Researcher: What is the target?

Modeller: It is a protein from Bacillota annotated as DNA mismatch repair protein MutT, possibly just one domain of it.

Researcher: The target sequence is: MHMGYIEEIRSLTGSRPLILNSSAAIIKNKKDELLLVFRKDTNNWGLCGGYMELGETFEETMQREIREELHVASPCLKWCGIFSGAELYHEYPNGDQVYSVIALFEAEILEKDFKVDYEELSKFQYFPPNSLPAHMTQTTKLLLESYIP

The starting design, a 67-residue minibinder, is: LKDLTAKDIFKSMSKEEKKLFGKNPDDFYEYFKRILKEKGVETDEKELYKQAVKLQAYYNKYFEESQ

Here is the predicted structure of the unmutated complex.
């Protein structure tokens, strides 16, 4: 059985608000452009990341999400901070409600280990920091405001 | 023009226009939205943005391969 923690806890709680822990990563190329991931379910861009599973540290969560989304093992992570509070509220289309607690990292990934394939540009893109899409998750907007002065 | 789509607009754009908007899918989206509104074509904004992302990705793939 491969039901993750999030699926299991939702089966028990329904749509009631939950506090969930997550990790997100700032990933830059040599041109200082930010990697964003297109989220089809919310139809917008966001940082690479996801929710913590049972028994994980924030670092282990970030390592797992980078491995799963980008197929990169063992990225070098630098802790940037932790974010919480009312502004990290999100309601999903299915009615699920979350207040996120998010550990933000910088992740160093070598070009030999990851390059955006041209067929994947609708899924991943690097954006210049002065030309970020307005169609971003609210969480990503808040994290980037703290990161990019 | 009543059946005008984002793909039709994209095909009609010059290389210079595509280059101007190619760095950010938002630029294609806003351009498509404006043209469709001017022609009286109703659009689903969420679907239009998805199309803008795909077309902008296609442009970037084509431009980089055809240098």
């Amino acid at each position: 059985m491969h039901m993750g923690y999030i699926e299991e806890i939702r089966s028990l709680t329904g749509s009631r608000p939950l506090i969930l822990n997550s990790s997100a990563a700032i990933i830059k190329n040599k041109k200082d452009e930010l990697l964003l991931v297109f989220r089809k379910d919310t139809n917008n861009w966001g940082l690479c990341g996801g929710y913590m599973e049972l028994g994980e540290t924030f670092e282990e969560t970030m390592q797992r999400e980078i491995r799963e989304e980008l197929h990169v093992a063992s990225p070098c992570l630098k802790w940037c901070g932790i974010f919480s509070g009312a502004e990290l509220y999100h309601e999903y289309p299915n009615g699920d409600q979350v207040y996120s607690v998010i550990a933000l990292f910088e992740a160093e990934i070598l070009e030999k280990d990851f390059k955006v394939d041209y067929e994947e540009l609708s899924k991943f893109q690097y954006f210049p920091p002065n030309s970020l899409p307005a169609h971003m998750t609210q969480t990503t907007k808040l994290l980037l405001e703290s990161y990019i002065p | 023009l009543k059946d005008l789509t984002a793909k039709d607009i994209f095909k009609s754009m010059s290389k210079e226009e595509k280059k101007l908007f190619g760095k950010n899918p938002d630029d294609f989206y806003e351009y498509f939205k404006r043209i469709l509104k001017e022609k009286g074509v109703e659009t689903d904004e969420k679907e239009l943005y998805k199309q803008a992302v795909k077309l902008q990705a296609y442009y970037n793939k084509y431009f980089e391969e055809s240098q």

Where does it sit?

Modeller: It covers the target's strand residues F38, W45, Q125 and F127, helical L121 and S122, and loops carrying N43, Y118, E119, P133 and H135. The binder approaches mainly with its third and fourth helices. Both the structures and the shifts in binding described here are a computational model's predictions, with nothing measured.

Researcher: What happens with N24->L/D26->V in the binder?

Modeller: This variant is predicted to bind far worse. In the start, loop residue N24 hydrogen-bonds to the backbone of the target's S131, while D26 in the third helix rests on P133 and hydrogen-bonds to H135 and the A134 backbone. Leucine and valine side chains cannot make such bonds, which may be why no reliable complex emerges.

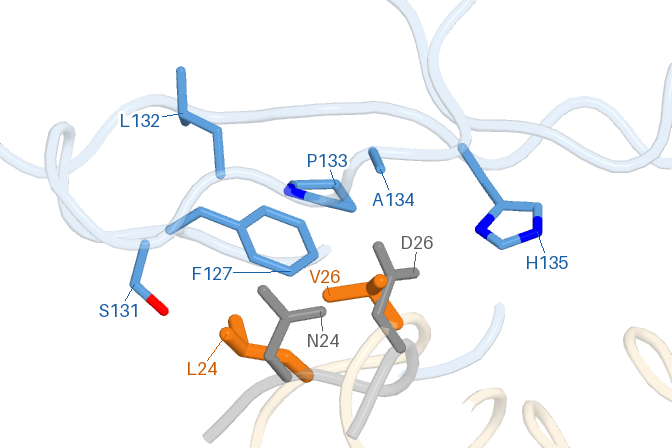
N24->L/D26->V on the earlier design's pose near target S131, P133, A134 and H135, with old side chains gray, new ones orange and target residues blue. Here and below, any dashes link polar atoms that lie close in one sampled model; the discussion ignores those that don't recur across predictions.

Researcher: And D26->Y/N60->E?

Modeller: The predicted effect is strongly negative, with no trustworthy placement of the binder. Tyrosine puts a bulky ring where a small carboxylate meets the target's A134 and H135. Glutamate adds charge to the fourth helix, where N60 only grazes the target's L121 and Q125. Either could be responsible.

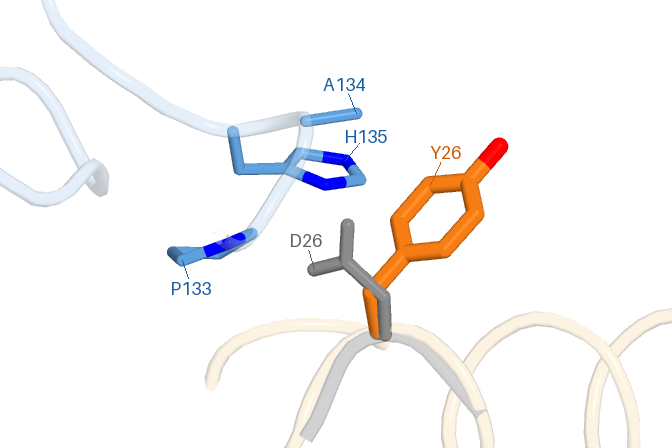
D26->Y on the earlier design's pose, beside target P133, A134 and H135.

Researcher: What about N24->D/P25->E?

Modeller: The pair is expected to hurt greatly, and the binding position becomes uncertain. The binder's P25, early in the third helix, lies against the target's W45 and F127. Glutamate plausibly suits those aromatic faces less than a compact, nonpolar ring does. Aspartate at 24 also removes the amide that could donate a hydrogen bond to the S131 backbone.

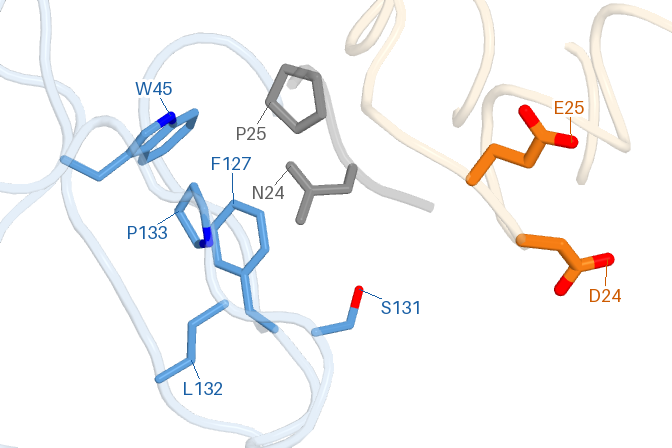
N24->D/P25->E on the earlier design's pose, with target W45, F127, S131 and P133.

Researcher: How does Q56->E/E64->L fare?

Modeller: By the model, it is much less likely to bind. Both positions are in the binder's fourth helix, where Q56 hydrogen-bonds to the target's Q125 and E64 leans on Y118. Glutamate keeps glutamine's shape but cannot donate a hydrogen bond, and leucine gives up a polar tip. Without a dependable pose, the cause stays open.

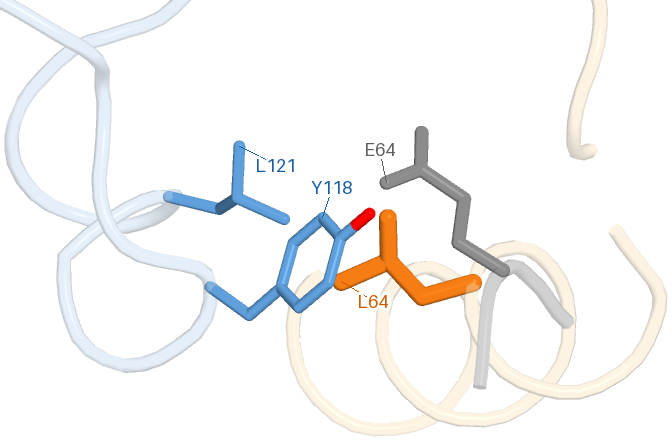
E64->L on the earlier design's pose, near target Y118 and L121.

Researcher: And Y58->E/N60->M?

Modeller: That variant is predicted to bind better and becomes the running best. In the fourth helix, position 58 has no lasting target contact before or after. M60 brushes the target's L121, where N60 brushed both L121 and Q125, and a nonpolar side chain may suit that leucine. The binder's N24 also gains a hydrogen bond to S131. Neither swap can claim the credit alone.

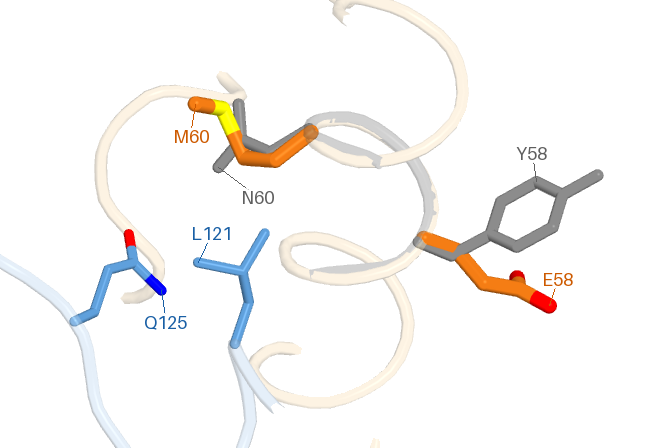
N60->M and Y58->E, with target L121 and Q125.

Researcher: What does F21->Y/L36->F do?

Modeller: Predicted binding is about the same, so neither swap is kept. These positions, in the binder's second and third helices, make no sustained contact with the target in either form. The added hydroxyl and larger ring seem to be tolerated.

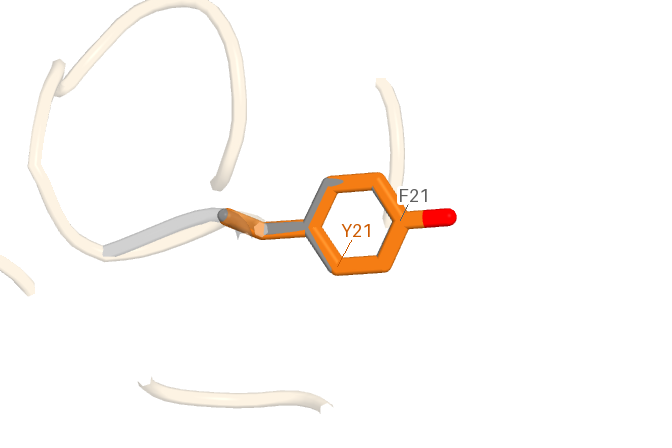
F21->Y, with no target residue close enough to draw.

Researcher: And K23->A/F32->M/F63->K?

Modeller: These are expected to hurt badly, leaving no credible pose. The binder's loop residue K23 only skims the target's Q125, and F32 and F63, in the third and fourth helices, have no steady hold on the target. Contacts explain little here. Losing the phenylalanines might disturb the binder's own fold.

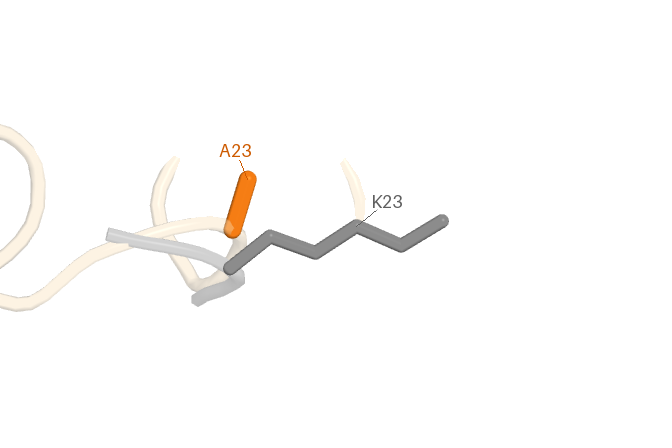
K23->A on the earlier design's pose, with no target residue close enough to draw.

Researcher: What about Y29->F/K50->G?

Modeller: The predicted effect is positive, making this the running best. In the third helix, F29 rests against the target's H135 as tyrosine did, so the hydroxyl appears dispensable. In the fourth, K50 pressed against the target's N43, whereas G50 just grazes F38 and N43. Removing a long, positive side chain near the target's K40 may ease the fit, though the swaps are not separated. The gain comes despite losing the hydrogen bonds from the binder's N24 to S131 and from D26 to H135.

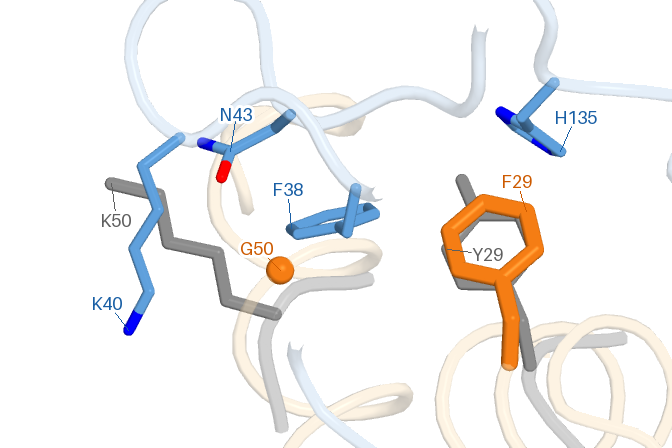
K50->G and Y29->F, with target F38, K40, N43 and H135.

Researcher: And V41->I/K54->D/E64->A?

Modeller: By the model, this is about as likely to bind as the running best, which stays. The binder's loop position 41 remains out of steady contact. In the fourth helix, K54 hardly reached the target's S122, while D54 forms a salt bridge with K40. A64 still touches the target's Y118 but lacks the hydrogen bond E64 makes to it in the running best. A gain and a loss may cancel.

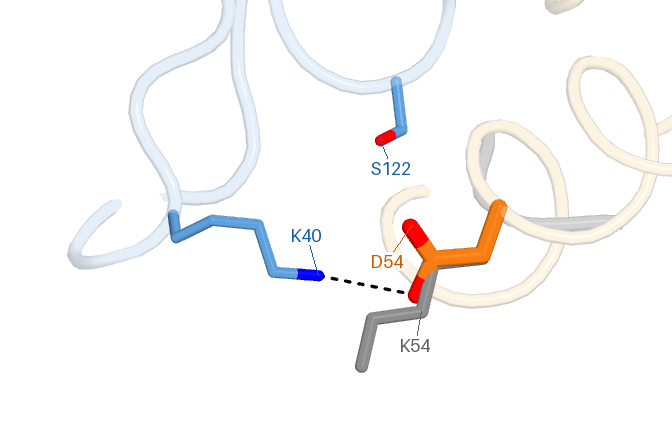
K54->D, with target K40 and S122.

Researcher: How about E47->K/K61->R/E64->Q?

Modeller: The predicted effect is neutral, and none is carried forward. Along the fourth helix, position 47 grazes the target's N43 with either charge. R61 keeps lysine's contact with Y118 but loses its packing and salt bridge with E119. Q64 stays against Y118 without the hydrogen bond. Those polar links seem dispensable in this combination.

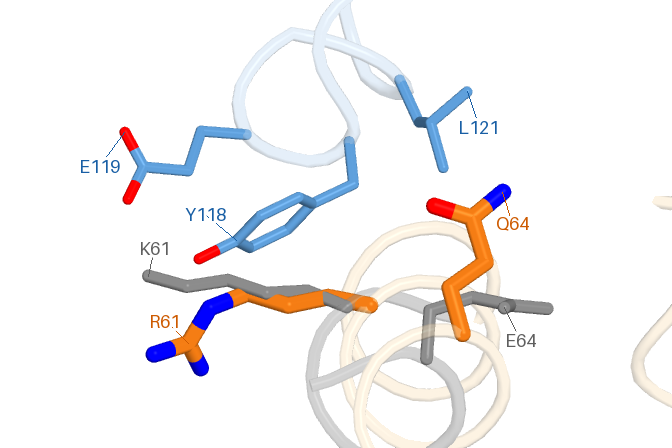
K61->R/E64->Q, with target Y118, E119 and L121.

Researcher: And N24->S/Y49->V/G50->Q?

Modeller: It is predicted to bind much worse, with no convincing docked arrangement. The binder's Y49, in the fourth helix, nestles against the target's F38, W45 and H135 and hydrogen-bonds to W45. Valine has neither the reach nor the hydroxyl, making it a likely culprit. However, glutamine also restores bulk at 50, and serine shortens N24, which only brushes the target's S131 at this stage.

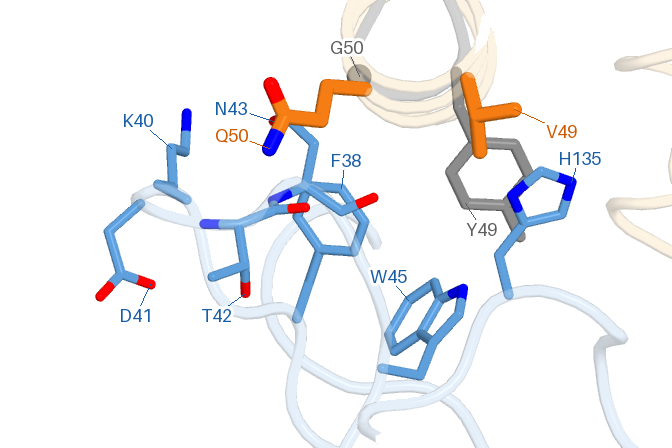
Y49->V/G50->Q on the earlier design's pose, with target F38, N43, W45 and H135.

Researcher: What happens with F29->I/E64->Q?

Modeller: This variant is less likely to bind, by the model. I29 loses the ring's contact with the target's H135 and merely grazes W45 and Q125. Q64 again touches Y118 without a hydrogen bond. Elsewhere, the binder's M60 replaces K61 against Y118, N24 regains a hydrogen bond to S131, and E65 no longer sits close to the like-charged E119. Since Q64 also appears in a neutral variant, losing the ring is the likelier cause.

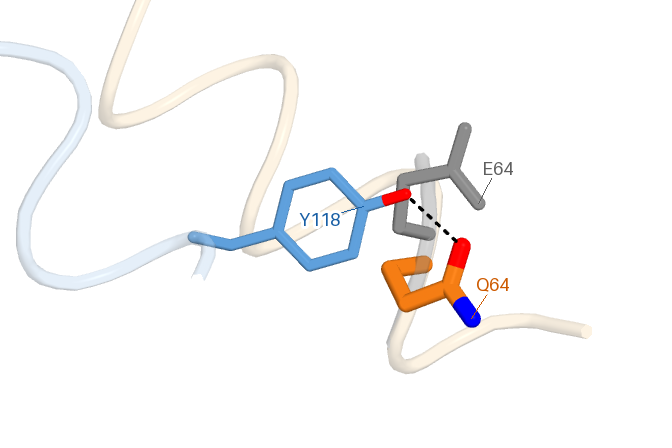
E64->Q, beside target Y118.

Researcher: And F29->H/E47->T?

Modeller: The predicted effect is sharply negative. H29 fails to hold the contact with the target's H135, and T47 loses the light touch on N43. The binder shifts, breaking its K61 salt bridge to E119 while also moving E65 away from that residue. Histidine is aromatic but smaller and more polar than phenylalanine or tyrosine, so a ring alone may not suffice.

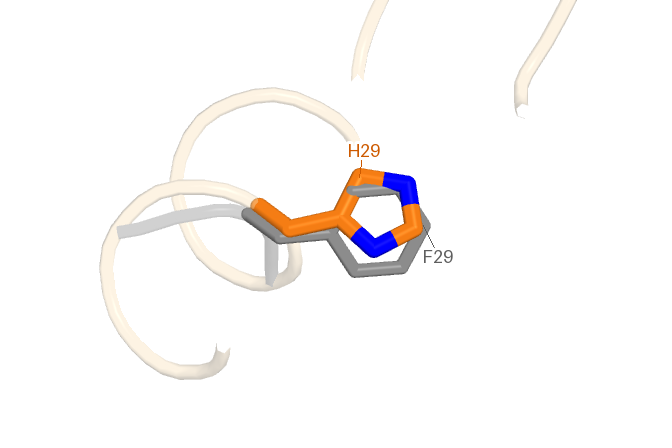
F29->H, with the old binder laid onto the new pose and no target residue close enough to draw.

Researcher: What about P25->F/G50->N/E64->S?

Modeller: Together they are expected to hurt severely, and the placement is unreliable. Phenylalanine may be too large for proline's spot against the target's W45 and F127. Asparagine adds a side chain near F38 and N43, and serine may be too short to bond with Y118. Their effects cannot be separated.

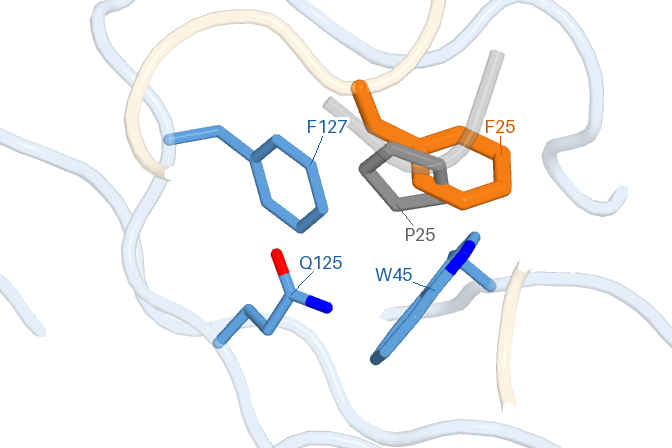
P25->F, with target W45, Q125 and F127.

Researcher: And P25->V/E64->I?

Modeller: The model makes this far less likely to bind, again without a settled pose. Valine is small and nonpolar, but it lacks proline's backbone constraint, which may help position the third helix against the target's W45 and F127. Isoleucine cannot hydrogen-bond to Y118 and, being branched near the backbone, may suit the fourth helix less well.

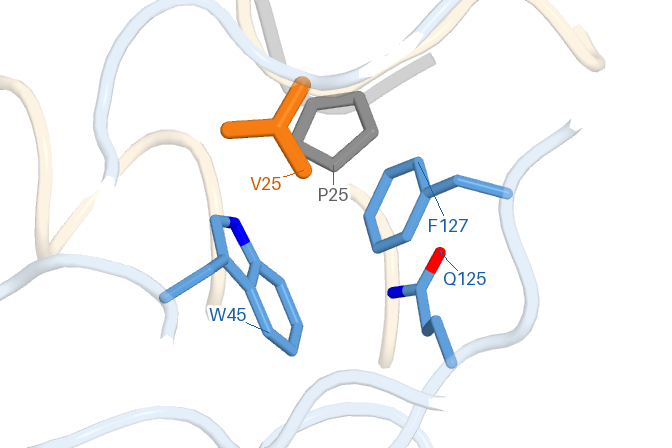
P25->V on the earlier design's pose, with target W45, Q125 and F127.

Researcher: How does L20->K/K54->D/Y62->E fare?

Modeller: It is expected to help and becomes the running best. D54 again trades a faint touch on the target's S122 for a salt bridge with K40, this time with E64 retained. Positions 20 and 62, in the second and fourth helices, have no stable target contact before or after. The bridge is a plausible contributor, but D54 also appears in a neutral variant, so the other swaps may matter.

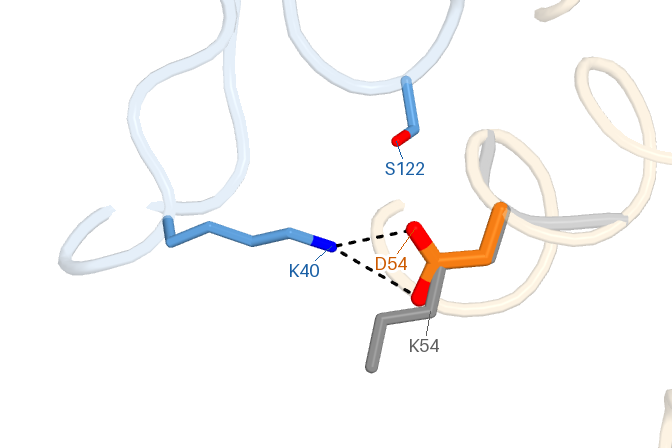
K54->D, beside target K40 and S122.

Researcher: Which design is best overall?

Modeller: That last one, which is predicted to bind far better than the start and has a confidently modelled interface. It carries L20->K/Y29->F/K50->G/K54->D/Y58->E/N60->M/Y62->E.

Its sequence is: LKDLTAKDIFKSMSKEEKKKFGKNPDDFFEYFKRILKEKGVETDEKELYGQAVDLQAEYMKEFEESQ

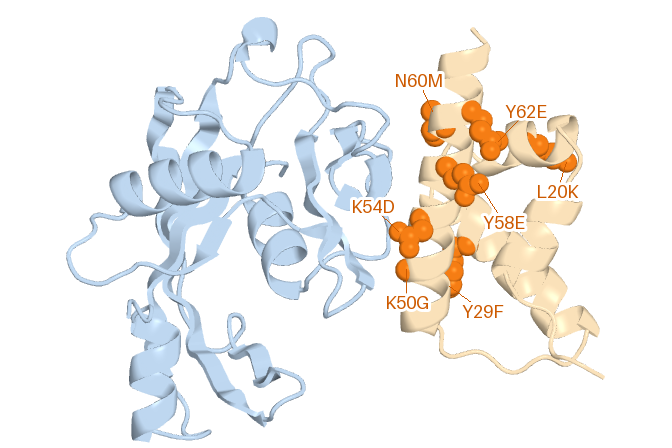
The whole final complex, with the target pale blue, the binder pale orange and side chains that differ from the start as orange spheres.

Researcher: What does this target want from a binder?

Modeller: The predictions favor tyrosine at binder position 49, against the target's F38, W45 and H135, with small nonpolar V53 and A57 continuing along the helix toward L121 and S122. The third helix does best with proline at 25 against F127, aspartate at 26 bonding to the A134 backbone, and phenylalanine at 29 against H135.

Around these, the favored design has glycine at 50, methionine at 60 beside the target's L121, and an acid at 54 facing K40. The binder's Q56 bonds to Q125, the K46 backbone to N43, and K61 pairs with E119, though that bridge appears less essential.

The predictions argue against replacing the binder's P25, D26, Y49 or Q56, putting isoleucine or histidine at 29, or changing F32 and F63 just because they lie off the interface. Every variant combines swaps, so these preferences for individual positions remain inferences.